# Designing a minibinder against a Sulfitobacter Lrp/AsnC domain

The target is an Lrp/AsnC ligand binding domain-containing protein from Sulfitobacter.

Target sequence: MSTCVFIQIRCTPGSTYRVAEAIALREIHSELYSTSGDFDLLMKLYIPAGEDVGVYINDKLLDIEGIERSLTTMTFKVF

Starting binder: DLRNMTMSQILLELADFLEKELGATPLTASLRDYPDPDAENGAVRFVHEGKLYAIFVYRRGDEIRYEVKELTPETENEIDFDDLDAEFAN

The predicted pose of the binder on its target:
């Protein structure tokens, strides 16, 4: 069973475009948006069945320069 | 043994426990800043008996701590990264 997750990403100042481009080139996201507030990007993606959420995301994002902080939210239920 | 689990595994097990043993309704599980090898932060938000709660999970090395907090309209959006980091800074 795949798991839908949302990742909010805060980028270092001036790097949001570069980070978004790096994510897009990796072709891992379902949707990617720029946002305002404490975070700069919002990403939706699906974690393959059998994968650990934290490990999968770390493997896909950790080496991207310009990510200052992230918050990953796993979803349980669609109402 | 919690020391051998990833934070995502801990949060999923906690959500399962809340649902199956307490009859709560888990809503989300969130991971912050993945991974800091010295410290990890997570939270599960859930509804129980008509009220909204969060359990915050803090792990640093072999130490794991939990805090349960009822969320109100004033606090439901207060996941402050600095406050979570400060929990282990003493």
């Amino acid at each position: 069973m795949s798991t839908c997750v949302f990742i909010q990403i805060r980028c270092t100042p001036g790097s949001t475009y570069r980070v978004a481009e790096a994510i897009a080139l990796r072709e891992i996201h379902s949707e990617l948006y720029s946002t305002s507030g404490d975070f700069d990007l919002l990403m939706k993606l699906y974690i393959p069945a059998g994968e650990d959420v934290g490990v999968y995301i770390n493997d896909k994002l950790l080496d991207i320069e310009g990510i200052e902080r992230s918050l990953t939210t796993m979803t349980f239920k669609v109402f | 043994d919690l020391r051998n689990m990833t934070m995502s595994q801990i949060l999923l097990e906690l959500a399962d426990f809340l649902e199956k043993e307490l009859g709560a309704t888990p809503l989300t599980a969130s991971l912050r800043d993945y991974p800091d090898p010295d410290a990890e932060n997570g939270a599960v938000r859930f509804v129980h008996e008509g009220k909204l709660y969060a359990i915050f999970v803090y792990r640093r090395g072999d130490e794991i701590r939990y805090e349960v907090k009822e969320l109100t309209p004033e606090t439901e959006n207060e996941i402050d990264f600095d406050d979570l980091d400060a929990e282990f800074a003493n």

None of these binders has been made or assayed; all structures and outcomes are computed predictions.

## 1. Positions 12, 28, 30 and 85

The first variant changes the binder's leucine 12 to methionine, threonine 28 to isoleucine, serine 30 to leucine and aspartate 85 to leucine. Leu12 touches the target's Met74 and Phe76, Thr28 and Ser30 meet its Thr73, and Asp85 has no lasting contact.

Predicted binding is essentially unchanged, so the starting design stays. Leu30 cannot hydrogen-bond to target Thr73 as serine does, but both edited strand residues still touch it, which may suffice.

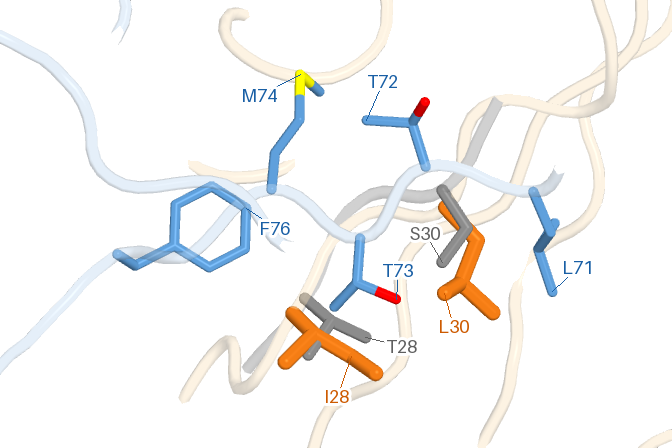
Serine 30 to leucine and threonine 28 to isoleucine near target Thr73, with old side chains gray, new ones orange and target residues blue. Each close-up shows one of several predicted models, with close polar atoms joined by dashes; the text follows the consensus of the predictions, so the two can differ.

## 2. Positions 6 and 82

The edits are threonine 6 to alanine and aspartate 82 to tyrosine, both in loops. Thr6 hydrogen-bonds to target Asp52, while Asp82 grazes target Arg69.

This variant ranks worse than the start. Its placement is too uncertain to read contacts, though losing the threonine hydroxyl or a negative charge near arginine could matter.

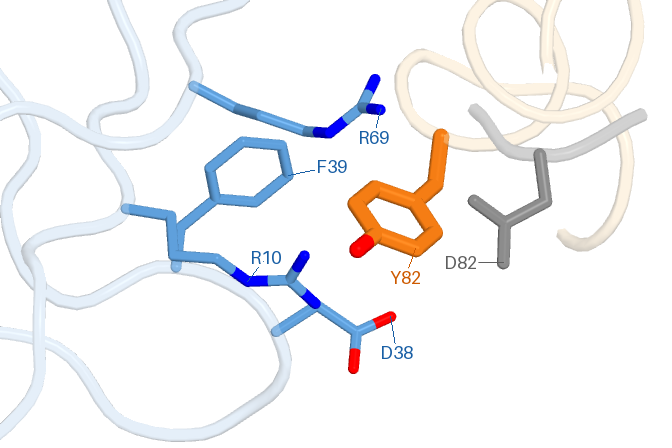
Aspartate 82 to tyrosine, overlaid on the earlier pose, near target Arg10 and Arg69.

## 3. Positions 11, 12, 28 and 32

This variant takes leucine 11 to isoleucine, leucine 12 to methionine, threonine 28 to alanine and arginine 32 to lysine. Both helix leucines touch the target's Met74, Thr28 meets its Thr73, and Arg32 lies near its Arg69.

It scores below the start. No reliable bound structure emerges, so the cause remains open.

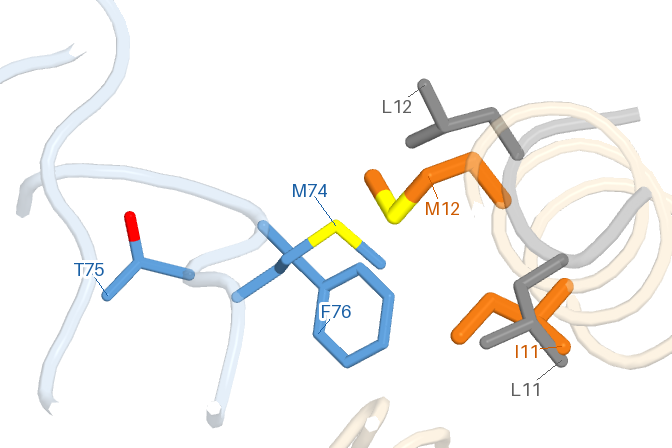
Leucine 12 to methionine and leucine 11 to isoleucine beside target Met74 and Phe76.

## 4. Positions 26 and 29

Two edits fall in the first strand: proline 26 to phenylalanine and alanine 29 to valine. Both original residues touch target Phe76, and Ala29 also pairs with the backbone of target Met74.

Predicted binding is weaker. The added bulk may fit poorly, but the modelled pose is too doubtful to tell.

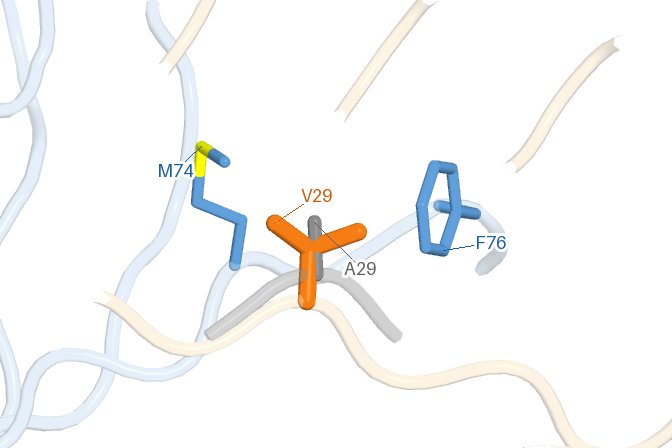
Alanine 29 to valine beside target Met74 and Phe76.

## 5. Positions 30 and 32

Next come serine 30 to threonine and arginine 32 to aspartate. Ser30 hydrogen-bonds to target Thr73, and Arg32 holds its positive charge close to target Arg69.

The modelled interface improves, and both edits carry forward. Thr30 keeps the hydrogen bond, while Asp32 forms a salt bridge with the target's Arg69 and touches its Leu71. Turning repulsion into attraction is a plausible reason, although neither edit is tested alone.

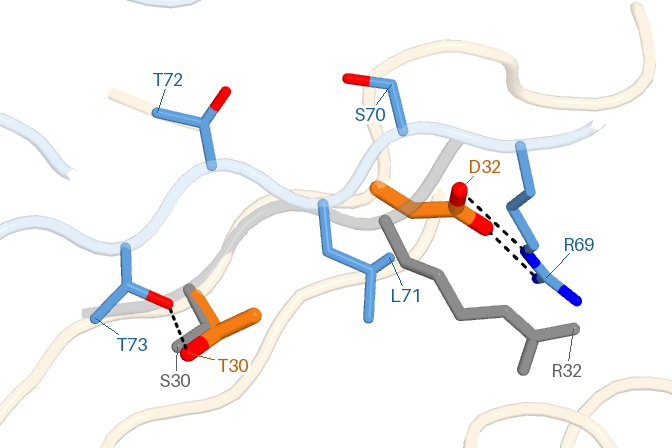
Serine 30 to threonine and arginine 32 to aspartate opposite target Arg69, Leu71 and Thr73.

## 6. Positions 28 and 29

The variant combines threonine 28 to valine with alanine 29 to glycine. Thr28 rests on the target's Thr73, and Ala29 against its Met74 and Phe76.

It ranks worse than the best design so far. Val28 keeps its contact, but Gly29 retains only the backbone hydrogen bond. Removing the methyl group probably costs hydrophobic packing and loosens the strand.

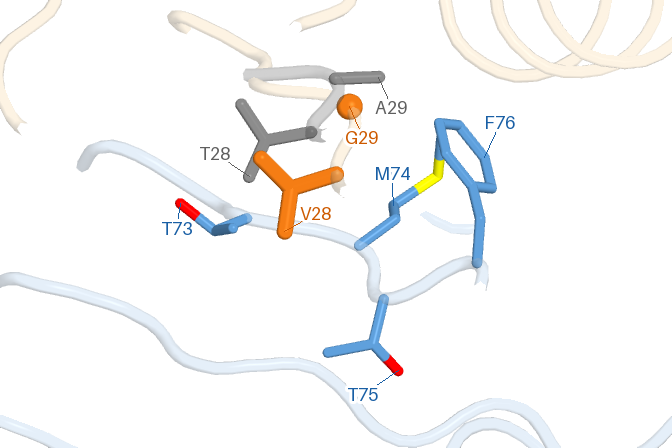
Alanine 29 to glycine and threonine 28 to valine along target Thr73 to Phe76.

## 7. Positions 8 and 33

Here the edits are serine 8 to threonine, in the first helix, and aspartate 33 to glutamine, in the strand. Ser8 hydrogen-bonds to the target's Asp52; Asp33 bonds to its Ser70 and Thr72 and touches its Ile57.

The pair is predicted to improve binding and is kept. Thr8 preserves its bond and adds packing against target Val53, Gln33 reaches target Leu62, and both hydrogen-bond to the backbone of target Gly54. These gains seem to outweigh the salt bridges that binder Asp82 and Asp85 lose with target Arg69.

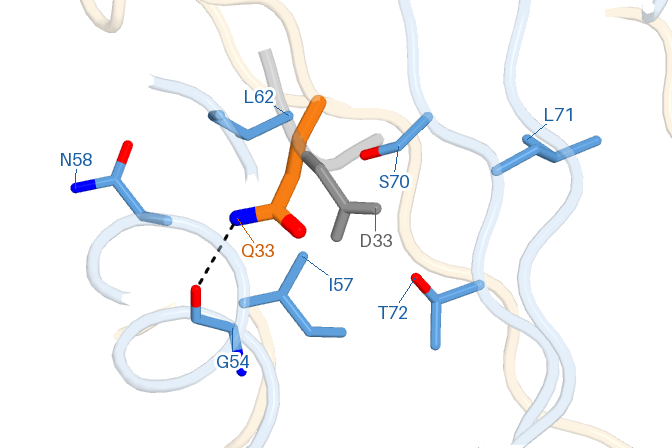
Aspartate 33 to glutamine among target Gly54, Leu62 and Ser70.

## 8. Positions 34 and 78

Two loop edits follow: tyrosine 34 to arginine and glutamate 78 to lysine. Tyr34 lies against target Arg69 and hydrogen-bonds to it; Glu78 has no regular target partner.

The ranking hardly moves, and neither edit is kept. Arg34 brings like charge near target Arg69, while Lys78 forms a salt bridge with target Asp38. The effects may cancel.

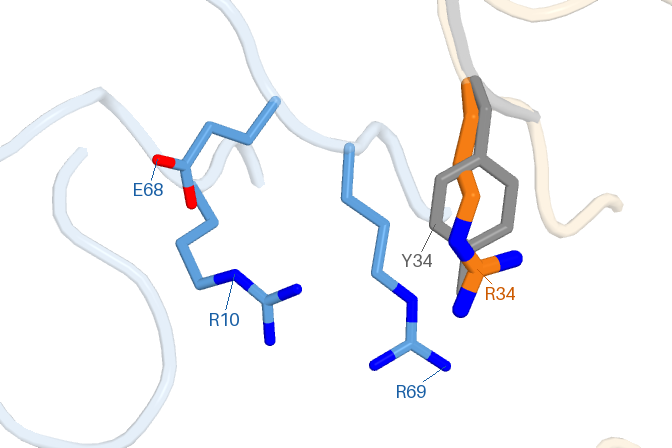
Tyrosine 34 to arginine near target Glu68 and Arg69.

## 9. Positions 29 and 34

This variant changes alanine 29 to leucine and tyrosine 34 to aspartate. Ala29 sits against the target's Met74 and Phe76, and Tyr34 against its Arg69.

Predicted binding is much weaker. Leu29 keeps the same partners, whereas Asp34 only skims the target. Crowding by leucine, loss of the tyrosine contacts, or both could be responsible.

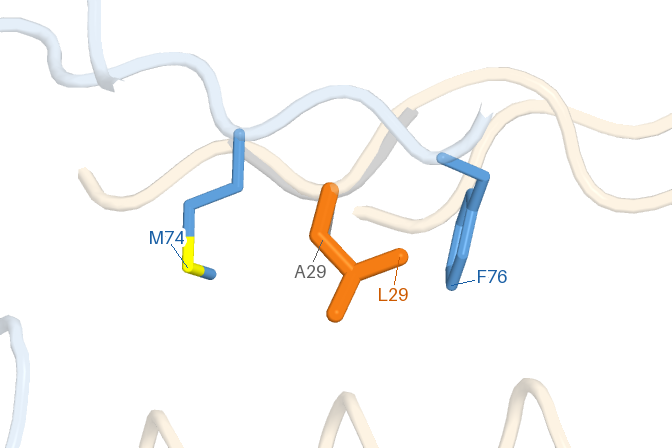
Alanine 29 to leucine beside target Met74 and Phe76.

## 10. Positions 6, 11, 33 and 34

The edits are threonine 6 to serine, leucine 11 to alanine, glutamine 33 to isoleucine and tyrosine 34 to phenylalanine. Thr6, Gln33 and Tyr34 hydrogen-bond to target Asp52, Gly54 and Arg69 respectively; Leu11 brushes target Met74.

The modelled interface deteriorates. Ile33 and Phe34 find hydrophobic partners, including target Ile57 and Leu62, but those hydrogen bonds disappear, as do the ones from binder Thr8. The new packing apparently cannot replace them.

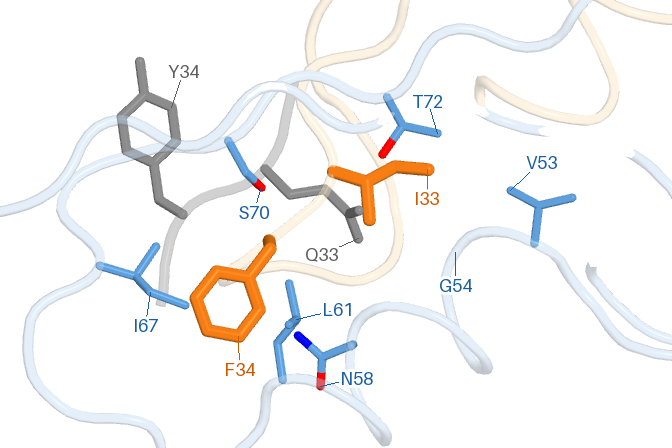
Glutamine 33 to isoleucine and tyrosine 34 to phenylalanine near target Val53, Asn58 and Ile67.

## 11. Positions 26 and 31

Proline 26 to alanine accompanies leucine 31 to tryptophan. Pro26 touches the target's Phe76, and Leu31 its Val53 and Met74.

The variant scores below the best design so far. Ala26 keeps its contact, while Trp31 lies against target Gly54, Ile57 and Thr72. Binder Leu27 loses its backbone bond to target Phe76, suggesting that either edit may disturb strand pairing.

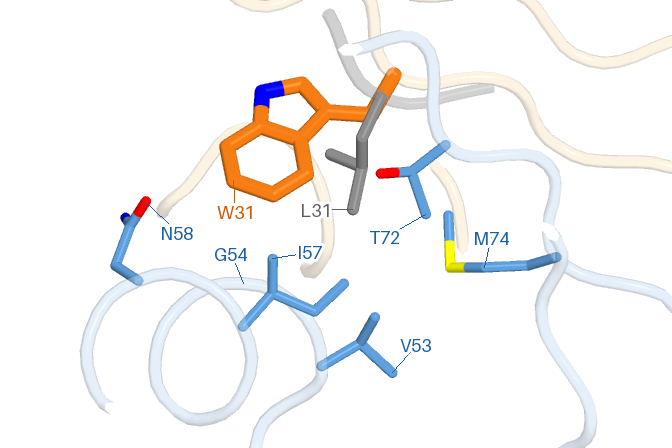
Leucine 31 to tryptophan among target Val53, Ile57 and Met74.

## 12. Positions 1, 28, 47 and 84

This variant takes aspartate 1 to serine, threonine 28 to serine, valine 47 to glutamate and leucine 84 to isoleucine. Of these, only Thr28 consistently touches the target, at Thr73.

It ranks better and becomes the best design so far. Ser28 makes only glancing contact, and the others still have no stable target partner, so the contacts do not explain the gain.

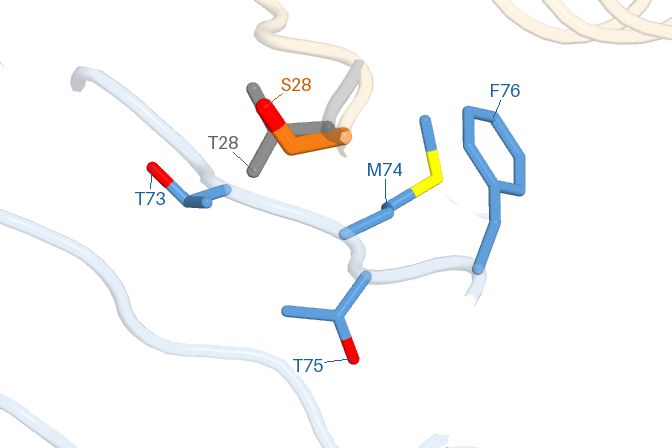
Threonine 28 to serine beside target Thr73 and Thr75.

## 13. Positions 15, 29, 35 and 81

The edits are alanine 15 to isoleucine, alanine 29 to isoleucine, proline 35 to leucine and phenylalanine 81 to leucine. Both alanines touch the target's Phe76, Pro35 meets its Glu68, and Phe81 grazes its Arg69 and Leu71.

The variant scores far below the best design so far. Ile15 and Leu81 lose contact, Leu35 shifts to target Leu62, and Ile29 keeps its partners. Bulk at binder position 29 is again a suspect, though not isolated.

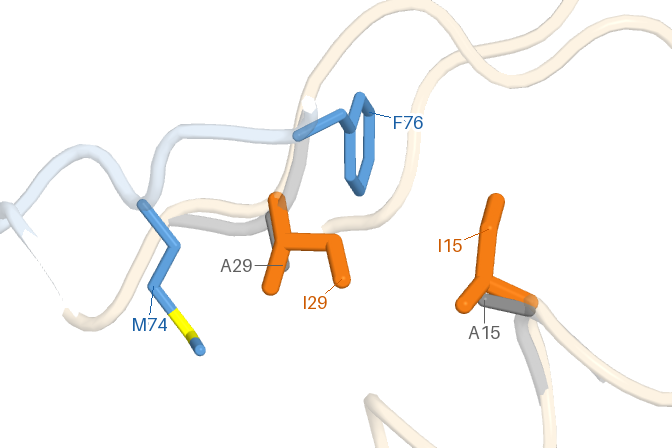
Alanine 29 to isoleucine and alanine 15 to isoleucine near target Met74 and Phe76.

## 14. Positions 15 and 26

Alanine 15 to isoleucine now comes with proline 26 to glutamine. Both original residues rest against target Phe76.

Predicted binding is about the same, and the edits are not retained. Ile15 touches the ring here, while Gln26 does not. Isoleucine thus seems tolerable at this helix position, pointing to other causes for the previous drop.

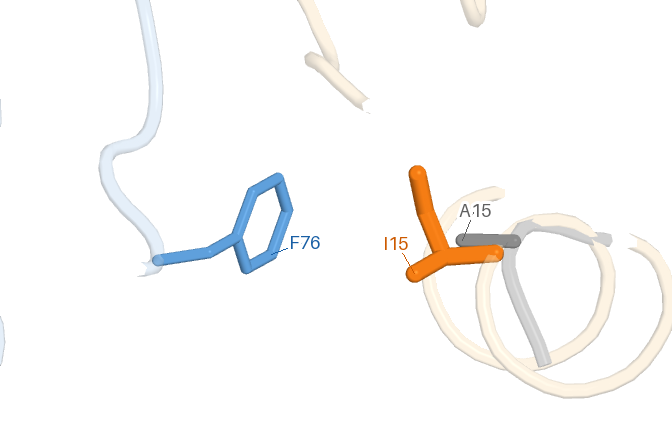
Alanine 15 to isoleucine beside target Phe76.

## 15. Positions 27, 30, 33 and 34

This variant changes leucine 27 to valine, threonine 30 to serine, glutamine 33 to methionine and tyrosine 34 to aspartate. Leu27 pairs with the target's backbone at Phe76, Thr30 touches its Leu71, and Gln33 and Tyr34 bond to its Gly54 and Arg69.

The modelled interface deteriorates sharply. Asp34 gains a salt bridge with target Arg69 and Ser30 a hydrogen bond to target Thr73, but the bonds to target Phe76 and Gly54 vanish. Those losses, with that of the tyrosine ring, probably dominate.

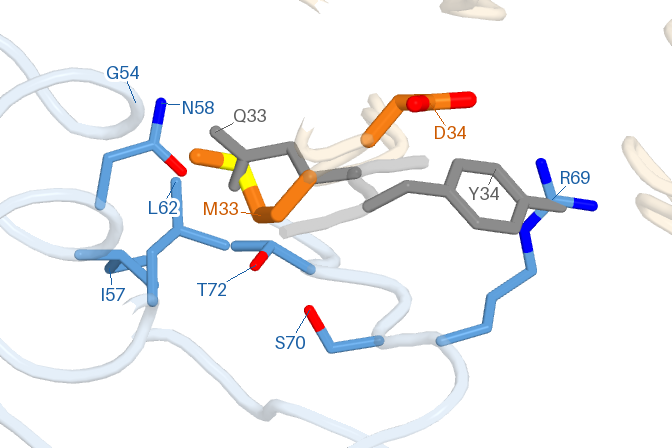
Glutamine 33 to methionine and tyrosine 34 to aspartate near target Gly54, Asn58 and Arg69.

## 16. Positions 8 and 33

Threonine 8 to serine is paired with glutamine 33 to histidine. Both existing residues hydrogen-bond to the backbone of target Gly54.

The variant ranks far worse. Ser8 still bonds to target Asp52 and His33 finds target Asn58, but both Gly54 bonds go, along with backbone pairing to target Ser70. The ring may fit poorly at this end of the strand.

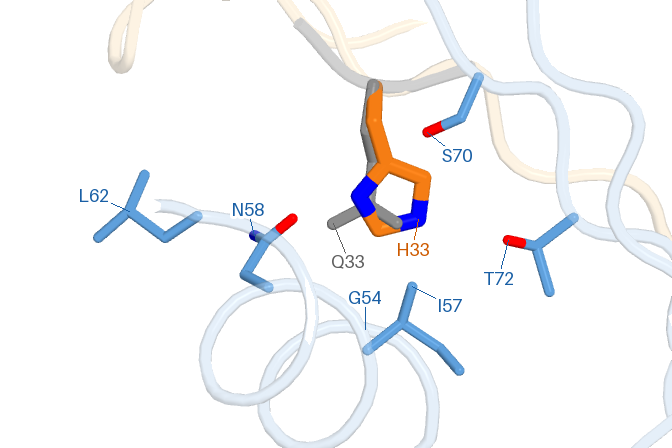
Glutamine 33 to histidine among target Gly54, Asn58 and Ser70.

## 17. Positions 8, 32, 35 and 81

The edits are threonine 8 to isoleucine, aspartate 32 to glutamate, proline 35 to isoleucine and phenylalanine 81 to tyrosine. Thr8 bonds to the target's Asp52 and Gly54, Asp32 pairs with its Arg69, Pro35 touches its Glu68, and Phe81 is peripheral.

Together they are predicted to impair binding greatly. Glu32 keeps the salt bridge and Ile35 adds a backbone bond to target Glu68. However, Ile8 offers only packing, and binder Thr6 also releases target Asp52, making the missing hydroxyl a likely contributor.

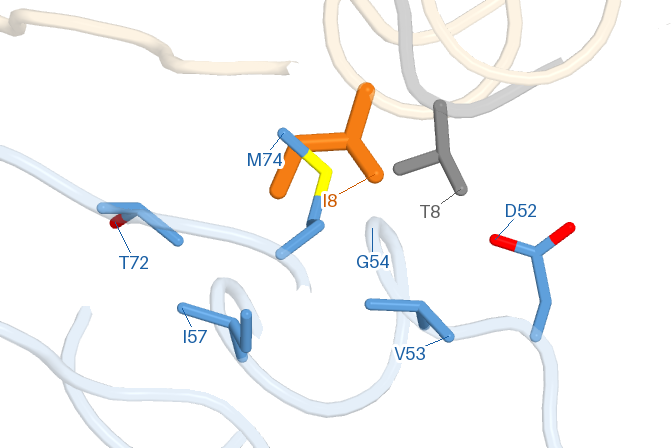
Threonine 8 to isoleucine beside target Asp52, Val53 and Gly54.

## 18. Positions 8 and 33

This variant returns threonine 8 to serine and glutamine 33 to aspartate. Besides bonding to target Gly54, Thr8 touches the target's Val53 and Gln33 its Leu62.

Predicted binding is weaker, plausibly because those contacts are lost. Asp33 bonds to target Ser70 and Thr72 and preserves backbone pairing, which may explain why it costs less than histidine alongside the same Ser8.

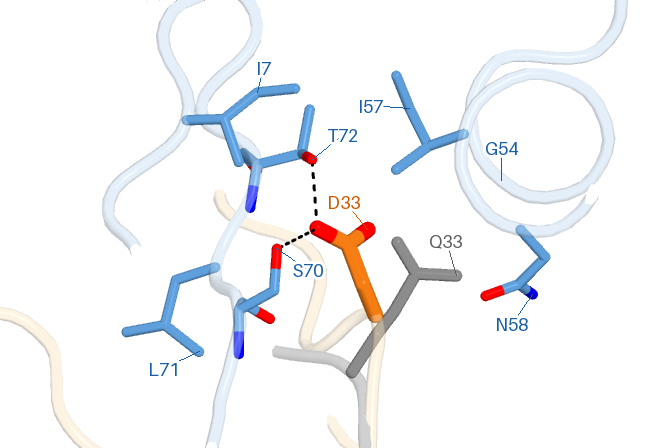
Glutamine 33 to aspartate near target Ile57, Ser70 and Thr72.

## What the predictions favor

The best design overall is variant 12, which includes the edits of variants 5 and 7. It ranks far better than the start, and its interface is predicted with confidence.

Final binder: SLRNMTMTQILLELADFLEKELGATPLSATLDQYPDPDAENGAVRFEHEGKLYAIFVYRRGDEIRYEVKELTPETENEIDFDDIDAEFAN

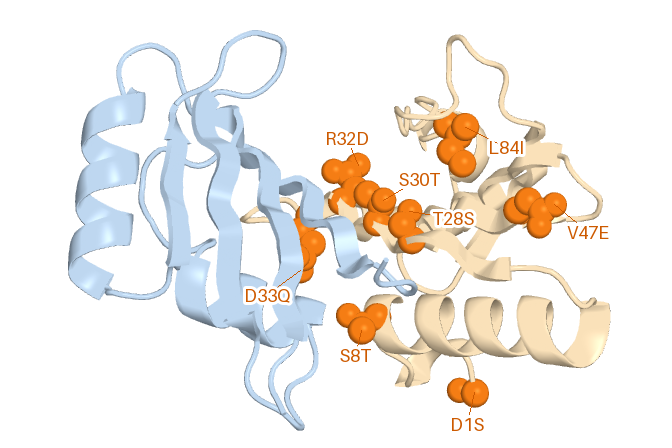
The final complex, with the target pale blue, the binder pale orange and side chains that differ from the start as orange spheres.

The predictions favor a binder strand whose positions 27, 29, 31 and 33 pair with the target's backbone at Phe76, Met74, Thr72 and Ser70. Alanine suits position 29 and leucine position 31, both against target Met74, while binder Leu12, Ala15 and Pro26 cover target Phe76.

Around this core, they favor threonines at binder positions 6 and 8 for target Asp52, and glutamine at 33 to join Thr8 in bonding to target Gly54. Aspartate at 32 and tyrosine at 34 suit target Arg69.

The choices to avoid appear to be glycine or larger side chains than alanine at binder position 29, tryptophan at 31, positive charge at 32, aspartate at 34, and nonpolar replacements at 6, 8 or 33. Each of these preferences is inferred from edits made in combination.